# Fitting a nanobody to the helices of a sigma factor-like protein

A surface made of leucine, valine, alanine and methionine poses a problem of specificity. Nonpolar side chains gain from being buried, but they offer few directional interactions to fix a partner in one orientation. The target here, a sigma factor-like helix-turn-helix DNA-binding protein from Nonomuraea, presents such a surface on its helices, bordered by an arginine and a C-terminal loop. The binder is a nanobody of 121 residues. All structures and binding outcomes below are predictions, with no affinity measurements behind them.

Target sequence: MNSSDDEDKLLADTVRLALLDMLKTLTPAERLAFVLHVLFGLPYQEIAPLMNRSPAATRRLIADARRRLAGNP

Starting nanobody: QVQLVESGGGLVQAGDSLRLSCAASGLLLGGFNTGWFRQAPGREREFVASISRGGTTSYGTDSVKGRFAISRDNAKNTMYLQMNSLKPEDTAVYYCAATPPFLPPDLYVYWGQGTQVTVSS

A model of the two together, with the target as the first chain:
Amino acid sequence: MNSSDDEDKLLADTVRLALLDMLKTLTPAERLAFVLHVLFGLPYQEIAPLMNRSPAATRRLIADARRRLAGNP
Amino acid sequence: QVQLVESGGGLVQAGDSLRLSCAASGLLLGGFNTGWFRQAPGREREFVASISRGGTTSYGTDSVKGRFAISRDNAKNTMYLQMNSLKPEDTAVYYCAATPPFLPPDLYVYWGQGTQVTVSS
Repeated sequence: MNSSDDEDKLLADTVRLALLDMLKTLTPAERLAFVLHVLFGLPYQEIAPLMNRSPAATRRLIADARRRLAGNP
Repeated sequence: QVQLVESGGGLVQAGDSLRLSCAASGLLLGGFNTGWFRQAPGREREFVASISRGGTTSYGTDSVKGRFAISRDNAKNTMYLQMNSLKPEDTAVYYCAATPPFLPPDLYVYWGQGTQVTVSS
């Protein structure tokens, strides 16, 4: 790295690519719920009506998304 | 095409030292929280050590703390585990792992294939 700006851009790019890669592994419903909850910080109660689901179904979607991302050696 | 590749494992005697390496490609480790895990036959995978993006280290047990040291060289895109005073109970397959900053720091999503460490008495 030749400067802090160049290093910051490379680190941001590596993180952005990881995000895109992870979203590809999720179902469409899991992806939306994950983005709203994990990235934007919305509570389940706010996400549920946006997705026409119960809060319990929303929690399950996010739990399933986390399980799918975690990997299991 | 993210890959984490461990190396440096082997068969050693109790009291010996080993240094494990985790070389990364397809990502820059400096942007991630990274760590080491181990799994002995018939046992659950165990957290050994981690180093955050900011360089903060954490260790799993008192037995590991003081004997093992985690470090990262961002210029070489490599993470290390220095293991001193090895004991037979340290026998396991050792895995390196990484998680991006937008996930909880204990939710590791990239894993290596593992390197065997065997400590004989």

Numbering runs sequentially along each chain, without an antibody scheme. At the start, Leu28 and Phe32 of the binder's CDR1 loop lie along the target's helix from Leu10 to Ala18. CDR3 covers a patch around the target's Met22 and reaches Arg66, Leu69 and Ala70, while the framework meets the target's Pro73. Each design is made from, and compared with, the best so far, called the parent.

## Pro100Val

Predicted binding is much weaker with valine at this CDR3 position. The parent's proline rests on the target's Met22, whereas the variant has no reliable docking arrangement. Valine is similarly small and nonpolar, so the loss may lie in the backbone restraint that proline's ring supplies.

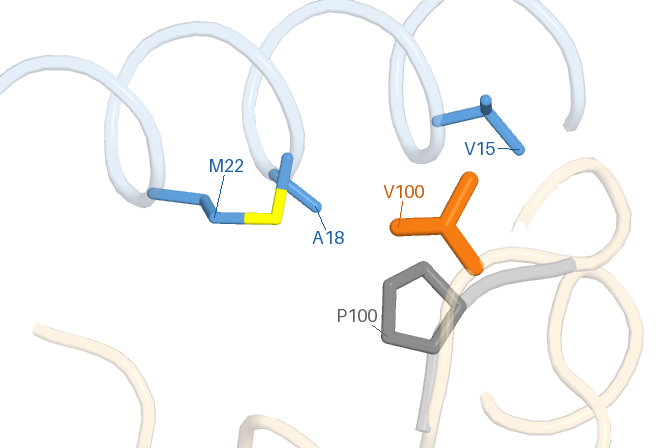
Pro100Val near the target's Val15, Ala18 and Met22, with the old side chain gray, the new one orange and target residues blue. These views use one predicted model apiece and draw its polar contacts as dashes; the discussion ignores those that don't recur across predictions.

## Tyr110Phe

This CDR3 edit makes predicted binding far weaker. Tyrosine packs against the target's Ala18 and Met22; with phenylalanine, the nanobody cannot be placed with confidence. Only a hydroxyl is removed, which suggests that it matters, although no hydrogen bond to the target explains why.

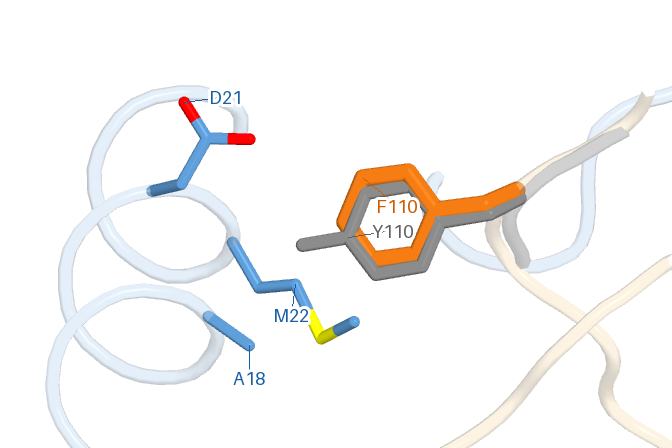
Tyr110Phe, laid onto the parent's pose, beside the target's Ala18, Asp21 and Met22.

## Leu28Thr

Threonine in CDR1 weakens predicted binding. The parent's leucine lies against the target's Leu10, Leu11 and Thr14, with a backbone hydrogen bond to Thr14. The variant's pose is uncertain, but a shorter, more polar side chain probably covers this leucine pair less well.

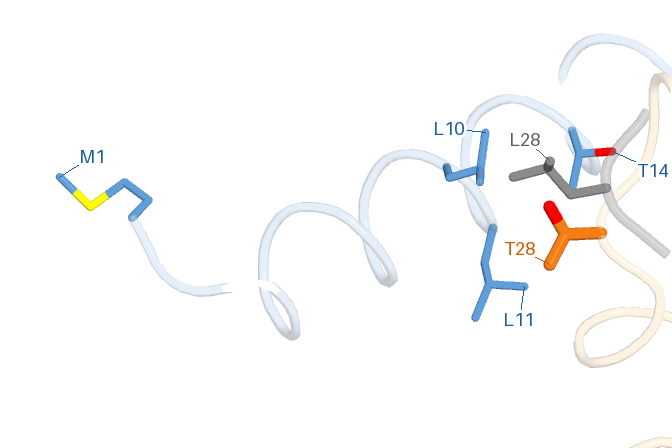
Leu28Thr with the target's Met1, Leu10, Leu11 and Thr14.

## Pro100Leu

With leucine, too, predicted binding is much weaker. Proline's contact with the target's Met22 gives way to an ill-defined complex. A longer nonpolar side chain is no remedy, which supports the inference that proline helps shape CDR3.

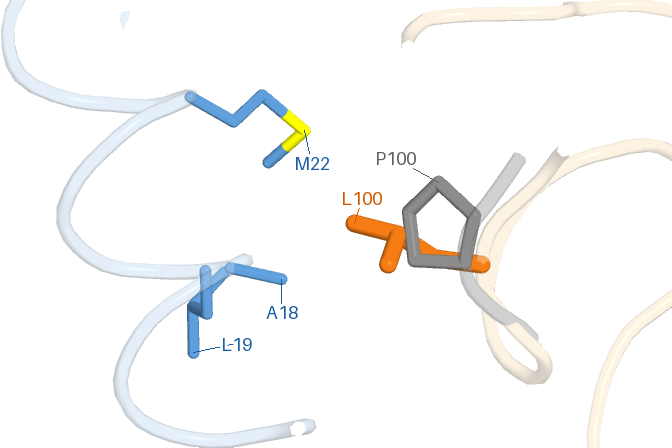
Pro100Leu near the target's Ala18, Leu19 and Met22.

## Tyr108Trp

Predicted binding becomes much stronger, and this design is the new parent. Tyrosine in CDR3 only grazes the target's Leu69 and Ala70, whereas Trp108 forms a hydrogen bond, backbone to backbone, with the target's Gly71. The binder's Asp106 also gains a salt bridge to the target's Arg66. In exchange, the binder's Pro100 and Val109 leave the target's Met22, and Val109 leaves Leu69.

The indole ring makes neither new bond, so it probably acts indirectly, reseating the loop so that directional interactions replace some nonpolar packing.

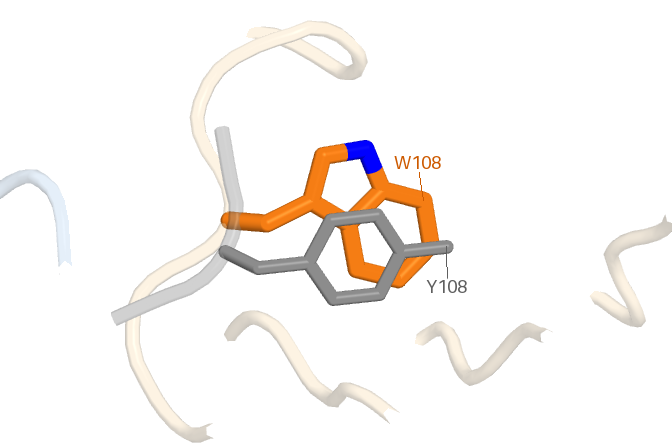
Tyr108Trp, with no target residue close enough to be drawn.

## Tyr110Gly

Removing this side chain leaves predicted binding far weaker. In the new parent, Tyr110 merely brushes the target's Ala18 and Asp21, yet the glycine design has no dependable pose. So light a contact hardly explains the loss; tyrosine may also support CDR3 itself.

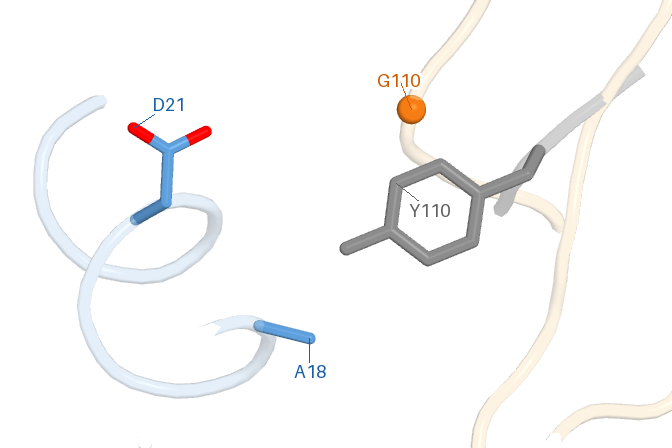
Tyr110Gly beside the target's Ala18 and Asp21.

## Leu107Ala

Predicted binding is much weaker after this truncation in CDR3. Leucine packs on the target's Arg66, Leu69 and Ala70, while alanine keeps no lasting contact. The binder's Pro100, Val109 and Tyr110 settle onto the target's Met22, but the Asp106 salt bridge breaks. Leucine plausibly both fills space and holds its neighbor within reach of the arginine.

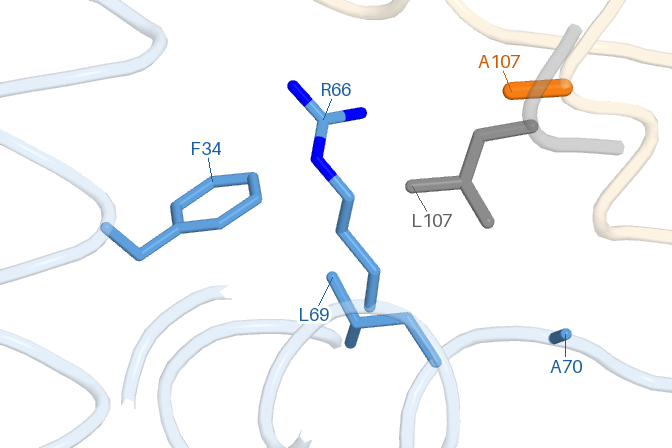
Leu107Ala among the target's Phe34, Arg66, Leu69 and Ala70.

## Leu28Pro

Proline here gives weaker predicted binding. It touches only the target's Leu10, giving up Leu11, Thr14 and the backbone hydrogen bond. Proline has less reach than leucine and no amide hydrogen, and the interface appears to shift in response.

The binder's Gly31 now bonds through its backbone to the target's Thr14, Phe32 trades the target's Ala18 for Leu17, and Leu107 reaches the target's Phe34. Meanwhile, the binder's Pro101 and Phe102 lose the target's Val15 and Leu19, respectively.

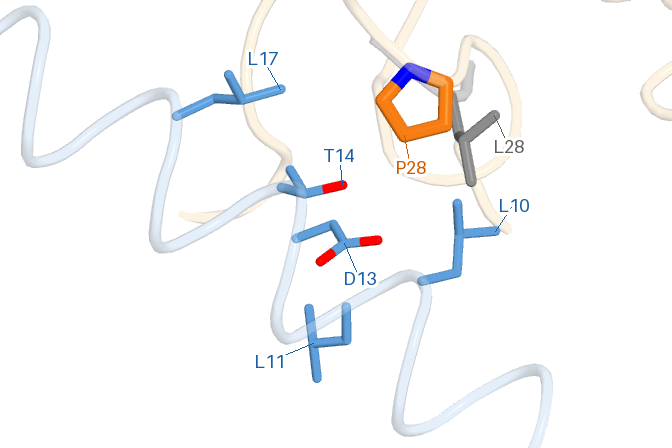
Leu28Pro with the target's Leu10, Leu11, Asp13, Thr14 and Leu17.

## Tyr110Arg

The arginine design is predicted to bind far more weakly. Tyrosine's glancing contact with the target's Ala18 and Asp21 is replaced by no credible pose. Arginine could in principle pair with the aspartate, but a nearby opposite charge does not guarantee a salt bridge.

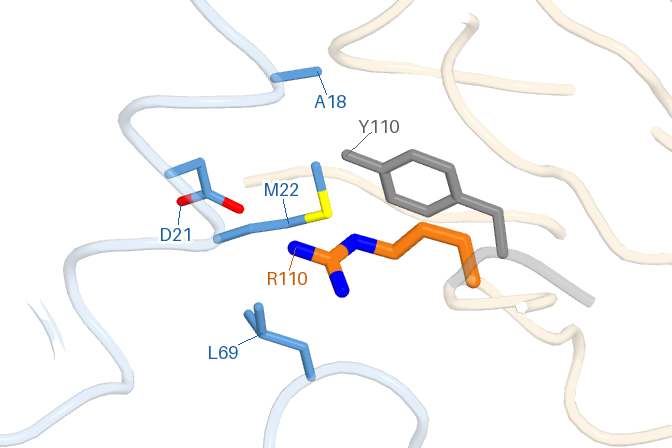
Tyr110Arg near the target's Ala18, Asp21, Met22 and Leu69.

## Asp106Val

Predicted binding turns much weaker. The parent's CDR3 aspartate forms the salt bridge with the target's Arg66, which neutral valine cannot do, and the variant's placement is uncertain. The charge pair probably helps orient an otherwise largely nonpolar interface.

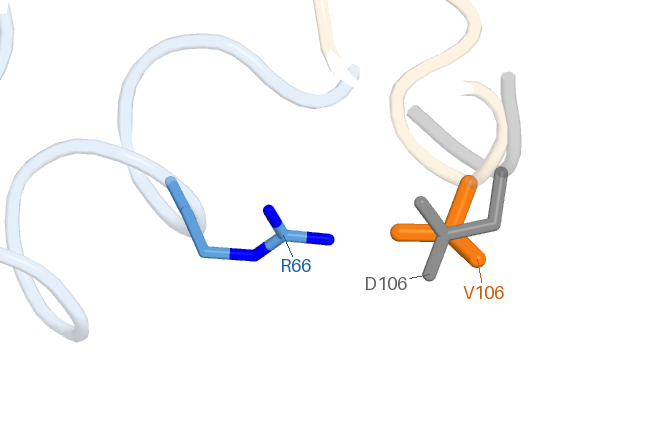
Asp106Val, laid onto the parent's pose, with the target's Arg66.

## Leu107Ser

Serine yields weaker predicted binding. It retains none of leucine's steady packing on the target's Arg66, Leu69 and Ala70, and the Asp106 salt bridge again disappears. The binder's Pro100 and Val109 return to the target's Met22, and framework Arg45 hydrogen-bonds to the target's Asn72. That bond may be why serine costs less than alanine, though both seem too short for this position.

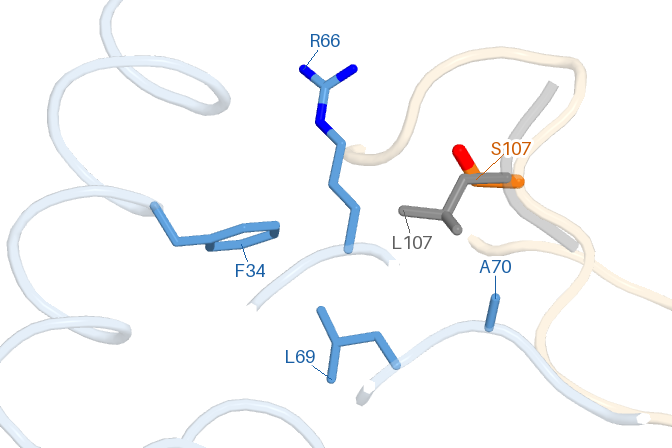
Leu107Ser among the target's Phe34, Arg66, Leu69 and Ala70.

## Phe102Met

Predicted binding is stronger with methionine, and this design becomes the parent, with Trp108 retained. Phenylalanine in CDR3 spans the target's Val15, Leu19, Met22 and Leu39; methionine keeps only Val15 and Leu19. However, the binder's Pro100 gains the target's Leu19, Leu107 gains Phe34, and Tyr110 packs on Ala18. Framework Arg45 leaves the target's Pro73.

A slimmer, flexible side chain may let the surrounding loop sit closer, so a residue can touch less while improving the overall fit.

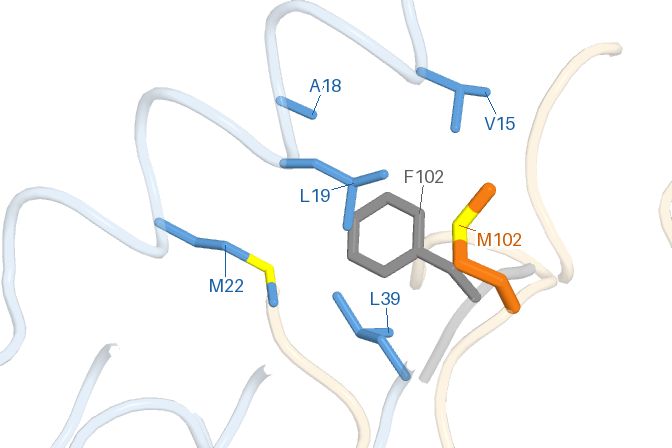
Phe102Met with the target's Val15, Ala18, Leu19, Met22 and Leu39.

## Tyr110Lys

Lysine makes predicted binding much weaker. Tyr110 now packs on the target's Ala18, and without it no convincing complex emerges. Together with the phenylalanine, glycine and arginine designs, this suggests that the position needs ring and hydroxyl together.

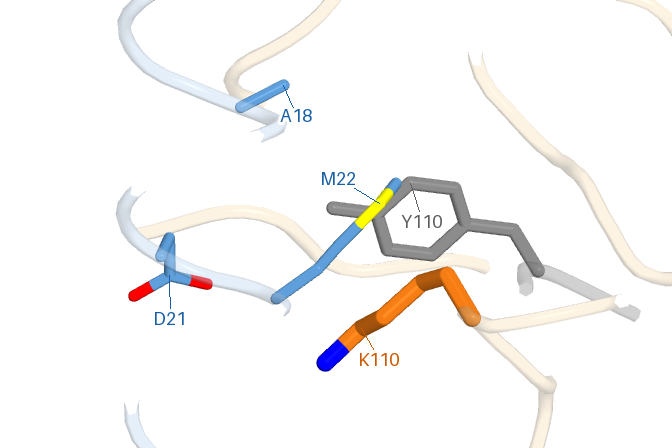
Tyr110Lys beside the target's Ala18, Asp21 and Met22.

## Asp106Trp

Far weaker binding is predicted for this design. The carboxylate that pairs with the target's Arg66 is gone, and the pose becomes unreliable. Tryptophan can stack against arginine, but it fares poorly here, as valine does, which points to the missing charge as the shared cause.

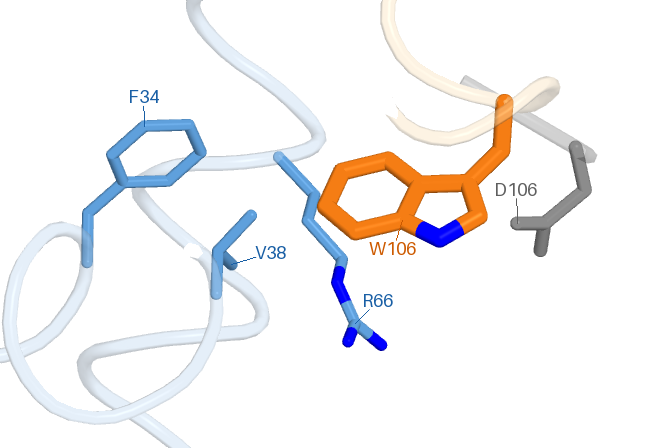
Asp106Trp near the target's Phe34, Val38 and Arg66.

## Pro104Ala

Predicted binding is considerably weaker. This CDR3 proline sits against the target's Val38 and Arg66, whereas alanine makes no persistent contact. The edit removes both packing surface and backbone rigidity, and either could account for the loss.

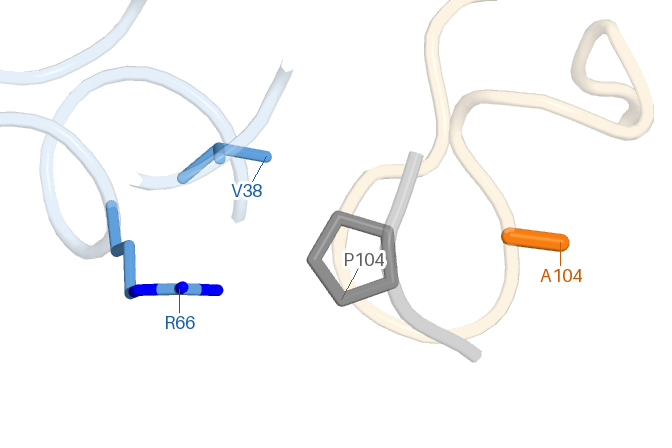
Pro104Ala with the target's Val38 and Arg66.

## Gly30Val

Adding a side chain here in CDR1 leaves predicted binding much weaker. Glycine just reaches the target's Leu11, and valine finds no stable contact. The binder's Leu28 loses its packing and hydrogen bond at the target's Thr14, and Phe32 loses the target's Val15. The loop may need a backbone conformation that suits glycine and strains branched valine.

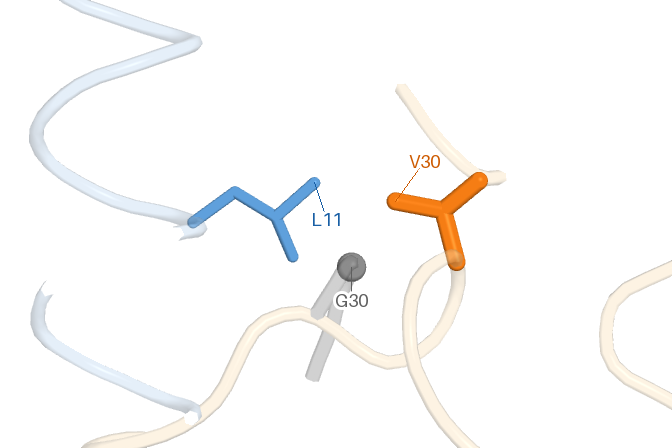
Gly30Val beside the target's Leu11.

## Leu28Glu

With glutamate, predicted binding is far weaker. Leucine's hold on the target's Leu10, Leu11 and Thr14 gives way to an unresolved pose. Burying a carboxylate against leucines is costly, and the target's acidic N-terminal region may repel it, which could explain a larger loss than with threonine or proline.

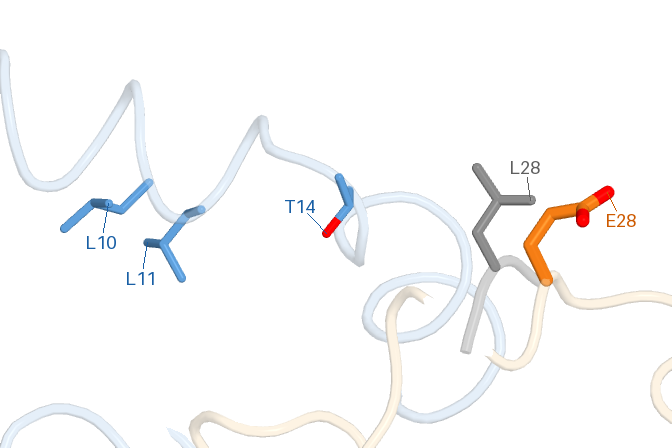
Leu28Glu with the target's Leu10, Leu11 and Thr14.

## Gly31Arg

This CDR1 edit results in much weaker predicted binding. Glycine skims the target's Leu11 and Val15, and the arginine design cannot be docked reliably. A long, charged side chain probably finds neither room nor a suitable partner against these nonpolar residues.

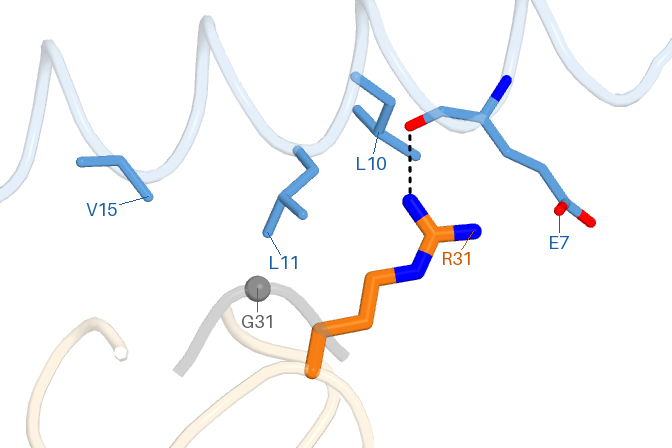
Gly31Arg near the target's Glu7, Leu10, Leu11 and Val15.

## Leu27Gly

Predicted binding ends up far weaker. Leucine and glycine alike make only marginal contact with the target's Thr14, so the changes lie elsewhere. The binder's Leu28 loses its packing and hydrogen bond at Thr14, and Met102 loses the target's Val15. Leu27 probably braces CDR1 so that its neighbor can engage the helix.

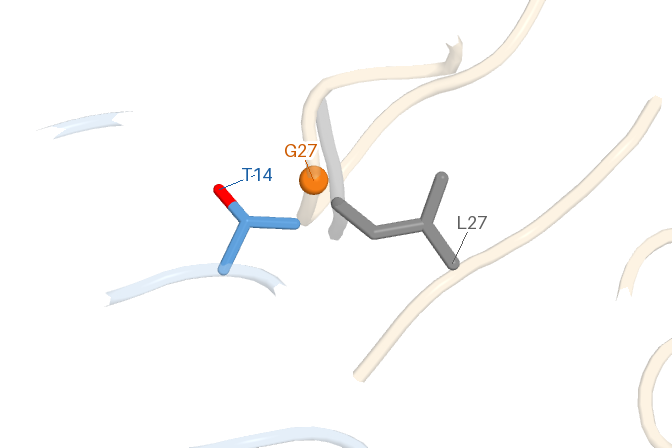
Leu27Gly beside the target's Thr14.

## The best design

The best design carries Tyr108Trp and Phe102Met. Its predicted binding is much stronger than that of the starting nanobody, although confidence in the modelled interface is only moderate.

Final nanobody: QVQLVESGGGLVQAGDSLRLSCAASGLLLGGFNTGWFRQAPGREREFVASISRGGTTSYGTDSVKGRFAISRDNAKNTMYLQMNSLKPEDTAVYYCAATPPMLPPDLWVYWGQGTQVTVSS

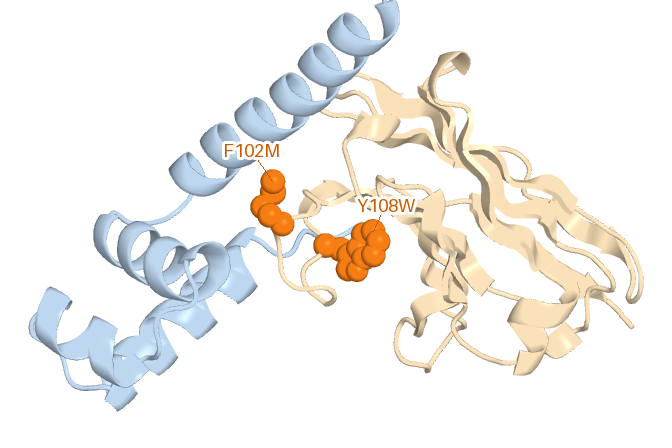
The final complex, with the target pale blue, the binder pale orange and the side chains that differ from the start as orange spheres.

## What this target asks of a binder

The predictions favor nonpolar coverage of the helices, fixed in place by polar bonds at the edges. In CDR1, they favor leucine at position 28, covering the target's Leu10 and Leu11 and bonding through its backbone to Thr14. The binder's Leu27, Gly30 and Gly31 appear to support that arrangement, while its Phe32 covers the target's Thr14, Val15 and Ala18.

In CDR3, they favor proline at 100 and 104, flexible methionine over phenylalanine at 102, and tyrosine at 110. Position 106 calls for aspartate opposite the target's Arg66, and 107 for leucine against the target's Phe34, Leu69 and Ala70. Tryptophan is preferred to tyrosine at 108, where the backbone bonds to the target's Gly71. The binder's Pro101, Leu103, Tyr95 and Trp111 also make contacts, but like Phe32 they remain untested.

The predictions argue against placing charges on the nonpolar surface, removing the salt bridge, shortening the leucines, and replacing the tested prolines and glycines. Even residues that scarcely touch this target deserve caution, because they may hold the loops in the shape it accepts.